# Mutating a minibinder against an acyl dehydratase

The starting design was a 75-residue minibinder modelled against an acyl dehydratase from Actinomycetes. All structures and binding effects described here were computed, and none is an experimental finding.

Target: MPTDTHVVVCDDLDALRGLNCSELPSSDWWLIDQDVIDLFAHATGDHQWIHVDTERAAASAFGTTIAHGYLSLSLVGPLLASVLTVQNCSQVLNYGLEKVRFPAPLASGTRVRLQSRIAAVTEVPGGVSVTVHATLQAEGQNKPVCVAEAVYRYLS

Starting design: SERYRVTATYNRETKALYVRIRGEDGSPLPRPLSEREIIALVAAARRDMLAELRRRADSPDTIVTVTFIAEVADD

The two are predicted to dock like this:
């Protein structure tokens, strides 16, 4: 599904502070195919048949292979970076997570996109801590494949 | 190289810059942009918006919009 790319650009941390409690634009759709899943399986050593055995998964109740739950979570960072750019900051740290849920499986060959909002911007030594409420949606599906409260630190 | 239509919208009150990127002809993109492409196009949008803001320094308008064609080198 073709779409625009939308990016919010903050010139500095003050502009980022101004986005507190703001909804960000949706990301573009990214295709998560078997090649992507196989790379993640290789990197983590998680070769469970539900992720990598296409014939067995096709015969299963899933009907196809599914992505690892943590693969879906791992997409939050790069998808957020595709819609939010902060200039004049020295570093962005993936600081942690508050809560993560995986309400539905992510089938191989499915497009996903990020919907997110900045839930909090708070002061920390050297910069700000940003809490992002992130929802990874799968095309054509009501339930999201990942819901996460992610914490990033933007340092000056 | 690839060519894109870029619309940049700046809100003087919030200081947020919103950048929309479409195909050169204005159609939606056929594929997602890479991180390298996004960085380049955002830099172009910031440059052109700064120039437009200088041209409109005396304007009372809160919202300033520019549209331009930007070119990004192939990978």
């Amino acid at each position: 599904m073709p779409t625009d790319t939308h990016v919010v650009v903050c010139d500095d941390l003050d502009a980022l502070r101004g986005l507190n409690c703001s909804e960000l634009p949706s990301s573009d759709w990214w295709l998560i195919d078997q090649d992507v899943i196989d790379l993640f399986a290789h990197a983590t050593g998680d070769h469970q048949w539900i992720h990598v055995d296409t014939e067995r998964a096709a015969a299963s109740a899933f009907g196809t292979t599914i992505a690892h739950g943590y693969l879906s979570l791992s997409l939050v960072g790069p998808l957020l970076a595709s819609v939010l750019t902060v200039q004049n900051c020295s570093q962005v740290l993936n600081y942690g997570l508050e809560k993560v849920r995986f309400p539905a499986p992510l089938a191989s060959g499915t497009r996903v996109r990020l919907q997110s909002r900045i839930a909090a911007v708070t002061e920390v030594p050297g910069g700000v801590s940003v809490t992002v409420h992130a929802t990874l949606q799968a095309e054509g599906q009501n339930k999201p494949v990942c819901v996460a409260e992610a914490v990033y630190r933007y340092l000056s | 190289s690839e060519r894109y239509r870029v619309t940049a919208t700046y809100n003087r009150e919030t200081k947020a810059l919103y950048v929309r990127i479409r195909g050169e002809d204005g159609s939606p993109l056929p594929r997602p942009l890479s991180e390298r492409e996004i960085i380049a196009l955002v830099a172009a949008a910031r440059r052109d918006m700064l120039a437009e803001l200088r041209r409109r320094a005396d304007s009372p308008d809160t919202i300033v919009t520019v549209t331009f064609i930007a070119e990004v080198a192939d990978d």

The binder's second strand lay alongside a target strand, with L17, V19 and I21 making backbone hydrogen bonds to target V9, V7 and T5. Binder R20 and R22 formed salt bridges with target D4, and L29, in the following loop, paired with target T3. From the first helix, I38 touched target S82, V42 met target V7 and V9, and R46 reached target V9, D11 and Q87.

## A16Y

The predicted effect of A16Y on binding, judged against the start, was an improvement. The second-strand alanine had only grazed target V9 and L19. The larger tyrosine lay against target C10, A15 and L19 and hydrogen-bonded to the backbone of A15, G18 and L19, probably filling unused space. This mutant became the running best.

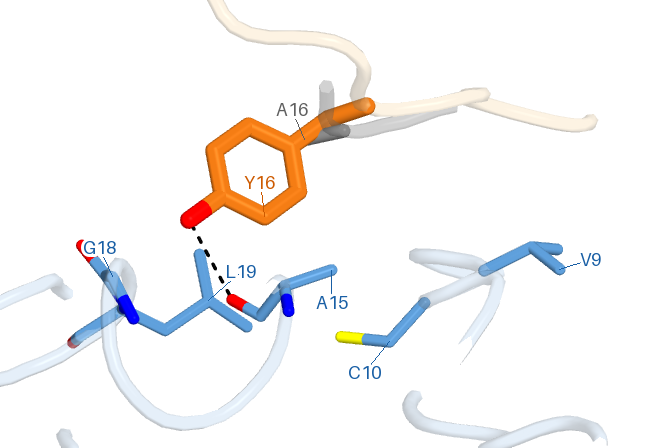
A16Y near target V9, C10, A15, G18 and L19, with the old side chain gray, the new one orange and target residues blue. The close-ups each come from a single predicted structure, whose polar contacts are dashed; some don't hold up in repeat predictions, and the text doesn't count them.

## V19Q+I21R+V42M

This variant was expected to bind far less tightly than the running best. Strand residues V19 and I21 had paired with target V7 and T5, while helical V42 covered target V7 and V9. No reliable pose emerged, perhaps because polar side chains suited this largely nonpolar patch poorly.

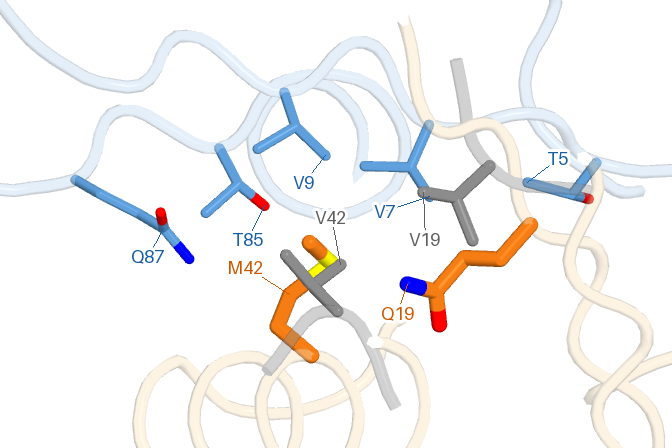
V42M and V19Q near target T5, V7 and V9.

## Y16F+L17D+I21D

Introducing Y16F+L17D+I21D gave a large decline in predicted binding. The binder could not be placed confidently. Phenylalanine lacked the tyrosine hydroxyl, and aspartates replaced the hydrophobic side chains against target V9 and T5, where burying charge was plausibly costly.

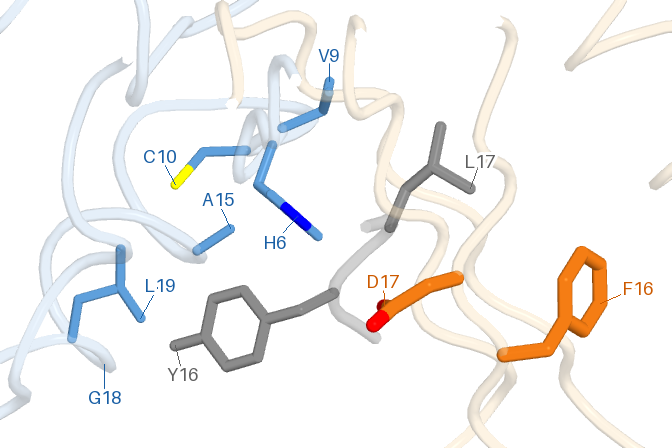
Y16F and L17D, laid onto the earlier pose, near target V9, C10, A15 and L19.

## E2R+Y16V

Honestly, the E2R+Y16V mutant looked like a large improvement in the model. Binder position 2, on the first strand, had no steady target contact before or after. Valine kept only tyrosine's contact with target L19. Meanwhile target D11 lost its salt bridge to binder R46 but gained hydrogen bonds to binder Y10 and the K15 backbone. A compact, strand-favoring valine may have let the pairing extend, although neither mutation was tested alone. Both were carried forward.

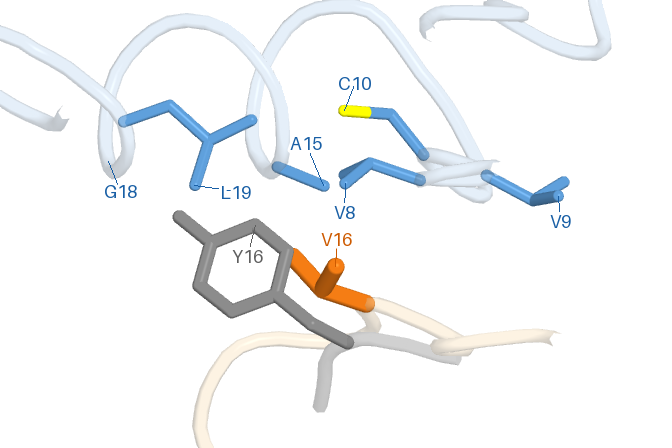
Y16V near target V9, C10, A15 and L19.

## Y10H+R20E+I21S

The modelled grip of this variant loosened sharply. Binder Y10, R20 and I21 had engaged target D11, D4 and T5 respectively, and no dependable pose remained. Glutamate may have repelled target D4, while serine offered less packing surface than isoleucine.

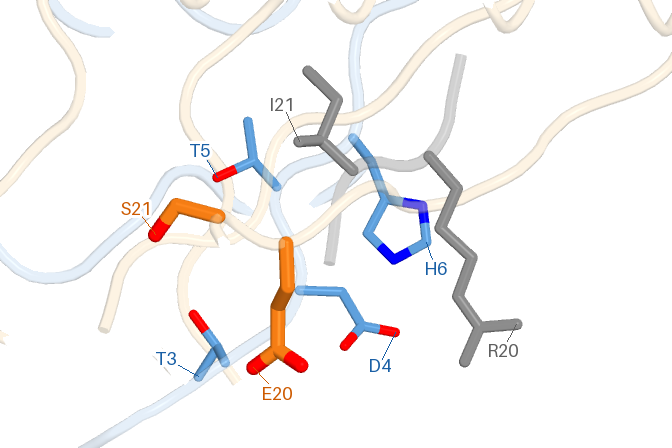
R20E and I21S, laid onto the earlier pose, near target D4, T5 and H6.

## Y10I+R46A

The computed effect of Y10I+R46A, judged against the running best, was a large reduction in binding. Binder Y10 had hydrogen-bonded to target D11, and R46 to target Q87. Neither nonpolar replacement kept a steady contact, and either loss could have contributed.

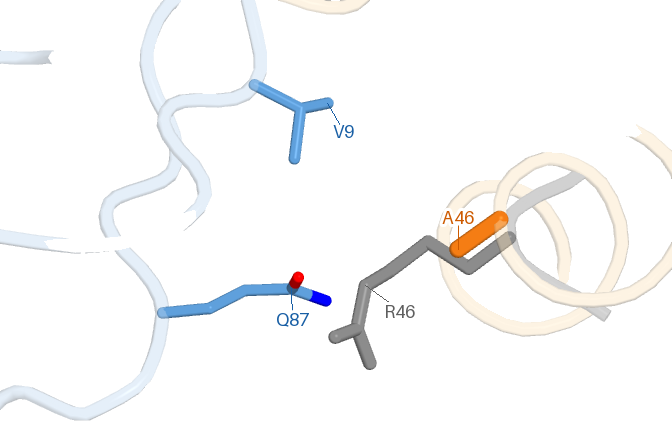
R46A near target V9 and Q87.

## K15R

The K15R variant was predicted to bind about as well as the running best. Arginine preserved this second-strand position's backbone bond to target D11 and added salt bridges to target D11 and D12. Such bridges often gain little when water competes, which may explain the result. The running best stayed unchanged.

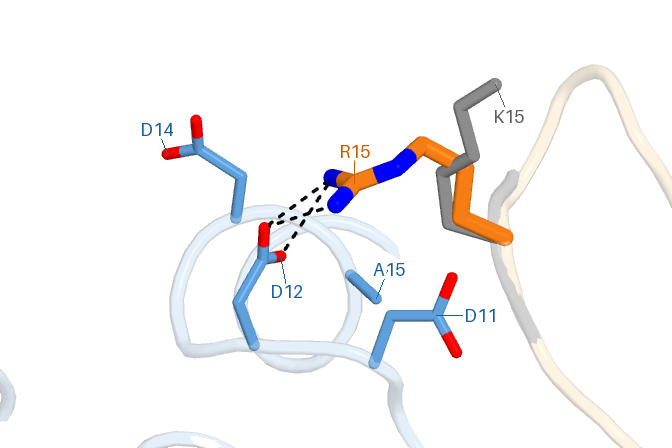
K15R near target D11 and D12.

## R20K+R22W+I38W

Introducing these mutations brought a decline in predicted binding. Binder K20 retained the salt bridge to target D4, but W22 lost the one R22 had made. W38 added contact with target A81, while binder P28 and V42 slipped from target T3 and V9 respectively. The losses apparently outweighed the extra packing.

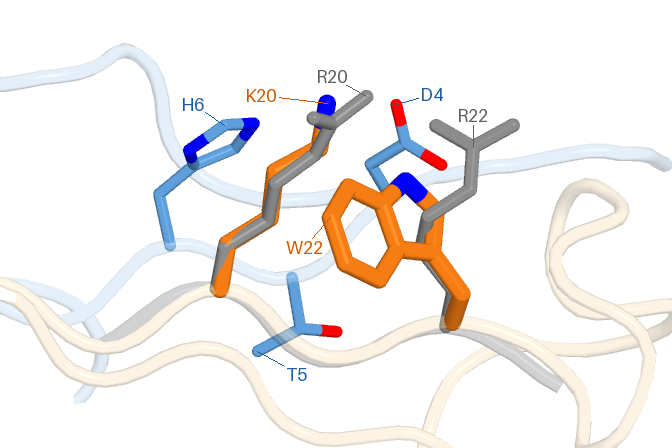
R20K and R22W near target D4, T5 and H6.

## R46P

Frankly, R46P looked like a big step backward in the prediction. Arginine had hydrogen-bonded to target Q87, which proline scarcely reached. Proline also lacks the backbone amide hydrogen that helices use, so it may have distorted the binder's first helix.

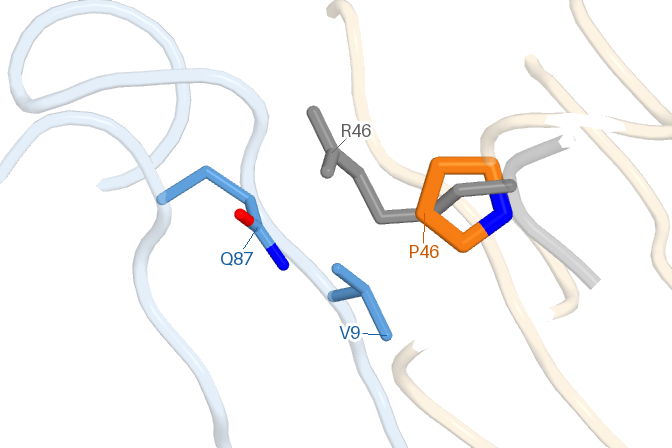
R46P near target V9 and Q87.

## Y18F+L33A

The predicted grip of Y18F+L33A loosened. On the strand, phenylalanine kept tyrosine's contact with target V8 and added target H6. In the loop, alanine gave up most of leucine's packing against target T5. That loss seemed the likelier cause, though it was not isolated.

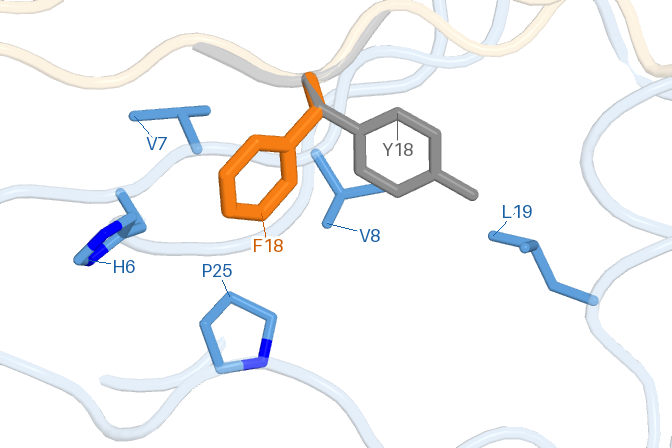
Y18F near target H6, V7 and V8.

## L29G+R46A

Against the running best, the modelled effect of L29G+R46A was a reduction in binding. The loop lost its backbone bond to target T3, possibly through glycine's flexibility, and A46 no longer reached target Q87. Binder L33 gained contact with target T3, but R22 lost its salt bridge to target D4.

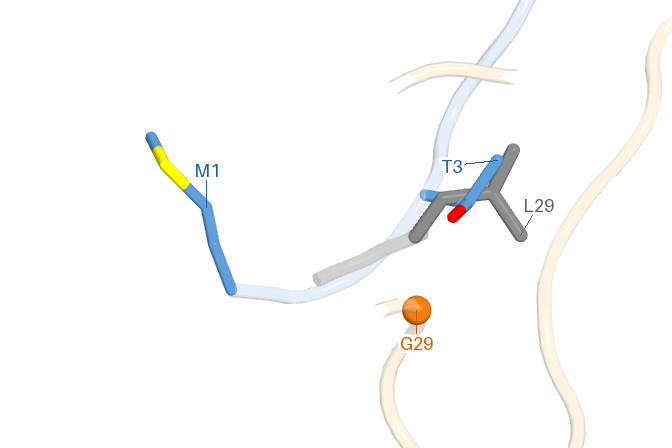
L29G near target M1 and T3, with the old binder laid onto the new pose.

## R22G+I38W+R46Y

This variant was expected to bind roughly as well as the running best. Glycine surrendered the salt bridge to target D4. On the helix, W38 met target V7 and hydrogen-bonded to the target S82 backbone, while Y46 rested against target V9 and Q87 and bonded to D11. Gains may have offset losses, and nothing was carried forward.

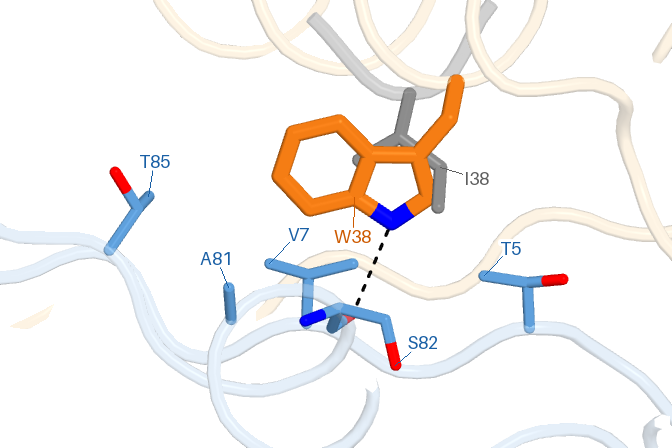
I38W near target V7, A81 and S82.

## I21F+L29F+I38K

Introducing I21F+L29F+I38K produced a steep decline in computed binding. Binder F21 kept its strand pairing and K38 added hydrogen bonds to target A81 and T85. However, F29 lost the backbone bond to target T3, and binder Y10 and K15 stopped packing against target D11. The bulky rings may have shifted the fit, but the contacts did not clearly explain so large a drop.

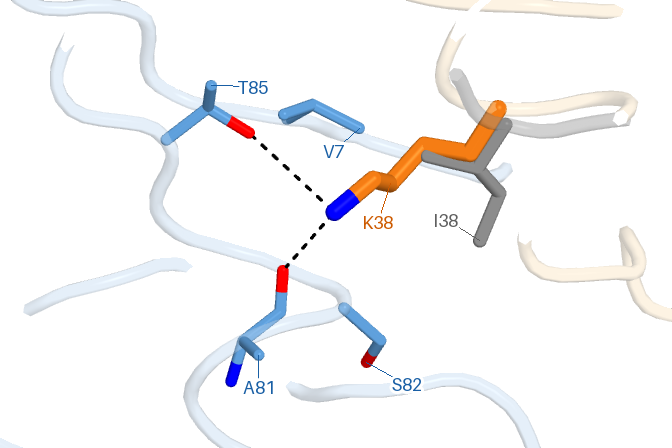
I38K near target V7, A81, S82 and T85.

## T14L

Honestly, T14L looked like a wash in the model. Both threonine and leucine merely brushed target A15, suggesting that this loop position was peripheral. Binder L17 lost its packing against target V9 without evident cost. The mutation was not kept.

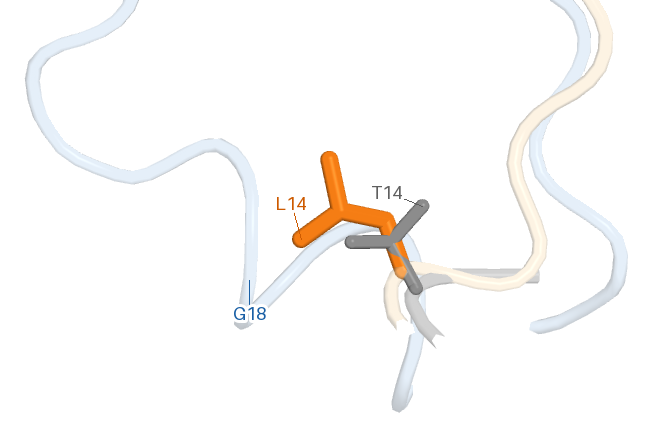
T14L near target G18.

## R22K+P28L

The predicted grip of R22K+P28L neither tightened nor loosened. Lysine still touched target D4 but made no salt bridge. Leucine kept the loop's contacts with target P2 and T3 and added D4, perhaps compensating. The running best remained in place.

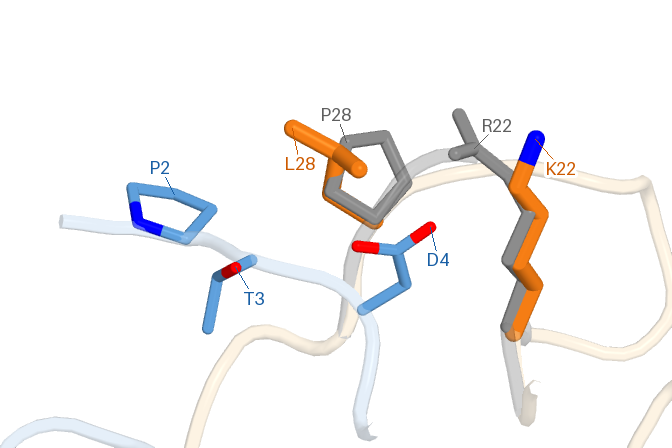
P28L and R22K near target P2, T3 and D4.

## K15R+I38R+R46G

The predicted effect of this combination, judged against the running best, was an improvement in binding. Binder R15 added salt bridges to target D11 and D12, and R38 reached target V7 as well as S82. G46 let go of target Q87, and V42 of target V9. Since K15R alone had been neutral, the gain probably involved the helix mutations, separately or in combination. All were carried forward.

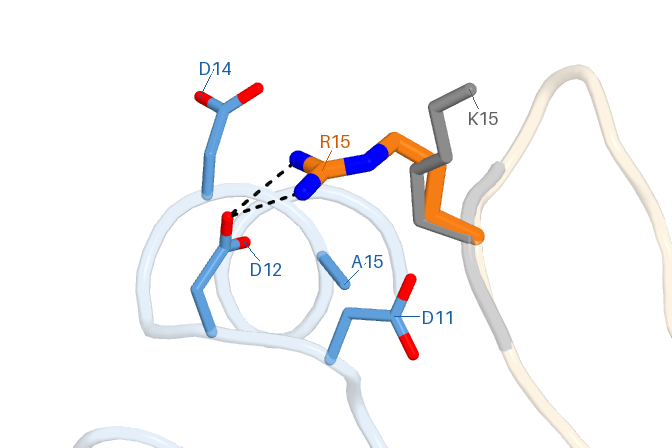
K15R near target D11, D12, D14 and A15.

## T14S+R15M+L33H

This variant was expected to bind far less tightly than the running best. Binder S14 remained peripheral. Methionine kept the backbone bond to target D11 but lost the salt bridges, and histidine added a hydrogen bond to target T5. Binder V16 also left target L19. Losing positive charge and making the loop more polar could both have mattered.

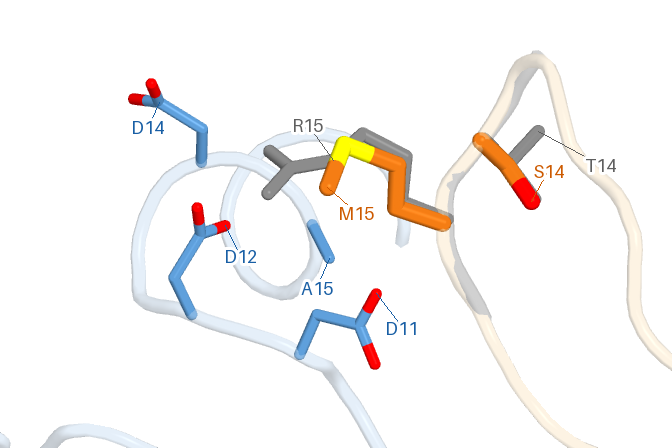
R15M and T14S near target D11, D12 and A15.

## What the target wants from a binder

The best design overall was E2R+K15R+A16V+I38R+R46G relative to the start. It had a confidently modelled interface and far better predicted binding.

Final design: SRRYRVTATYNRETRVLYVRIRGEDGSPLPRPLSERERIALVAAAGRDMLAELRRRADSPDTIVTVTFIAEVADD

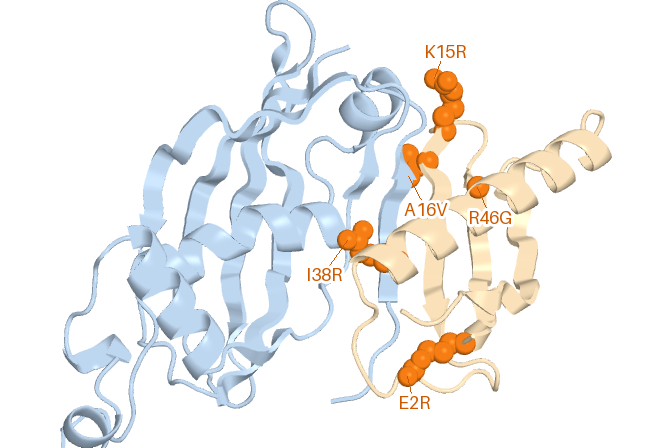
The final complex, with the target pale blue, the binder pale orange and side chains that differ from the start as orange spheres.

The predictions favored a long run of backbone pairing, from binder positions 15, 17, 19, 21 and 29 to target D11, V9, V7, T5 and T3. The best design supported it with aliphatic side chains at 17, 19 and 21, a compact valine at 16, and leucines at 29 and 33. Near the ends, the models favored polar partners for the target's aspartates: binder Y10 and a positive residue at 15 for D11 and D12, and a positive residue at 20 for D4.

Binder positions 14, 22, 28, 38 and 46 tolerated some substitutions. The clearest thing to avoid was proline at helical position 46. The predictions also disfavored polar or charged replacements at 17, 19 and 21, glutamate at 20, and loss of Y10, L29 or L33, although those lessons came from combined mutations and remained inferences.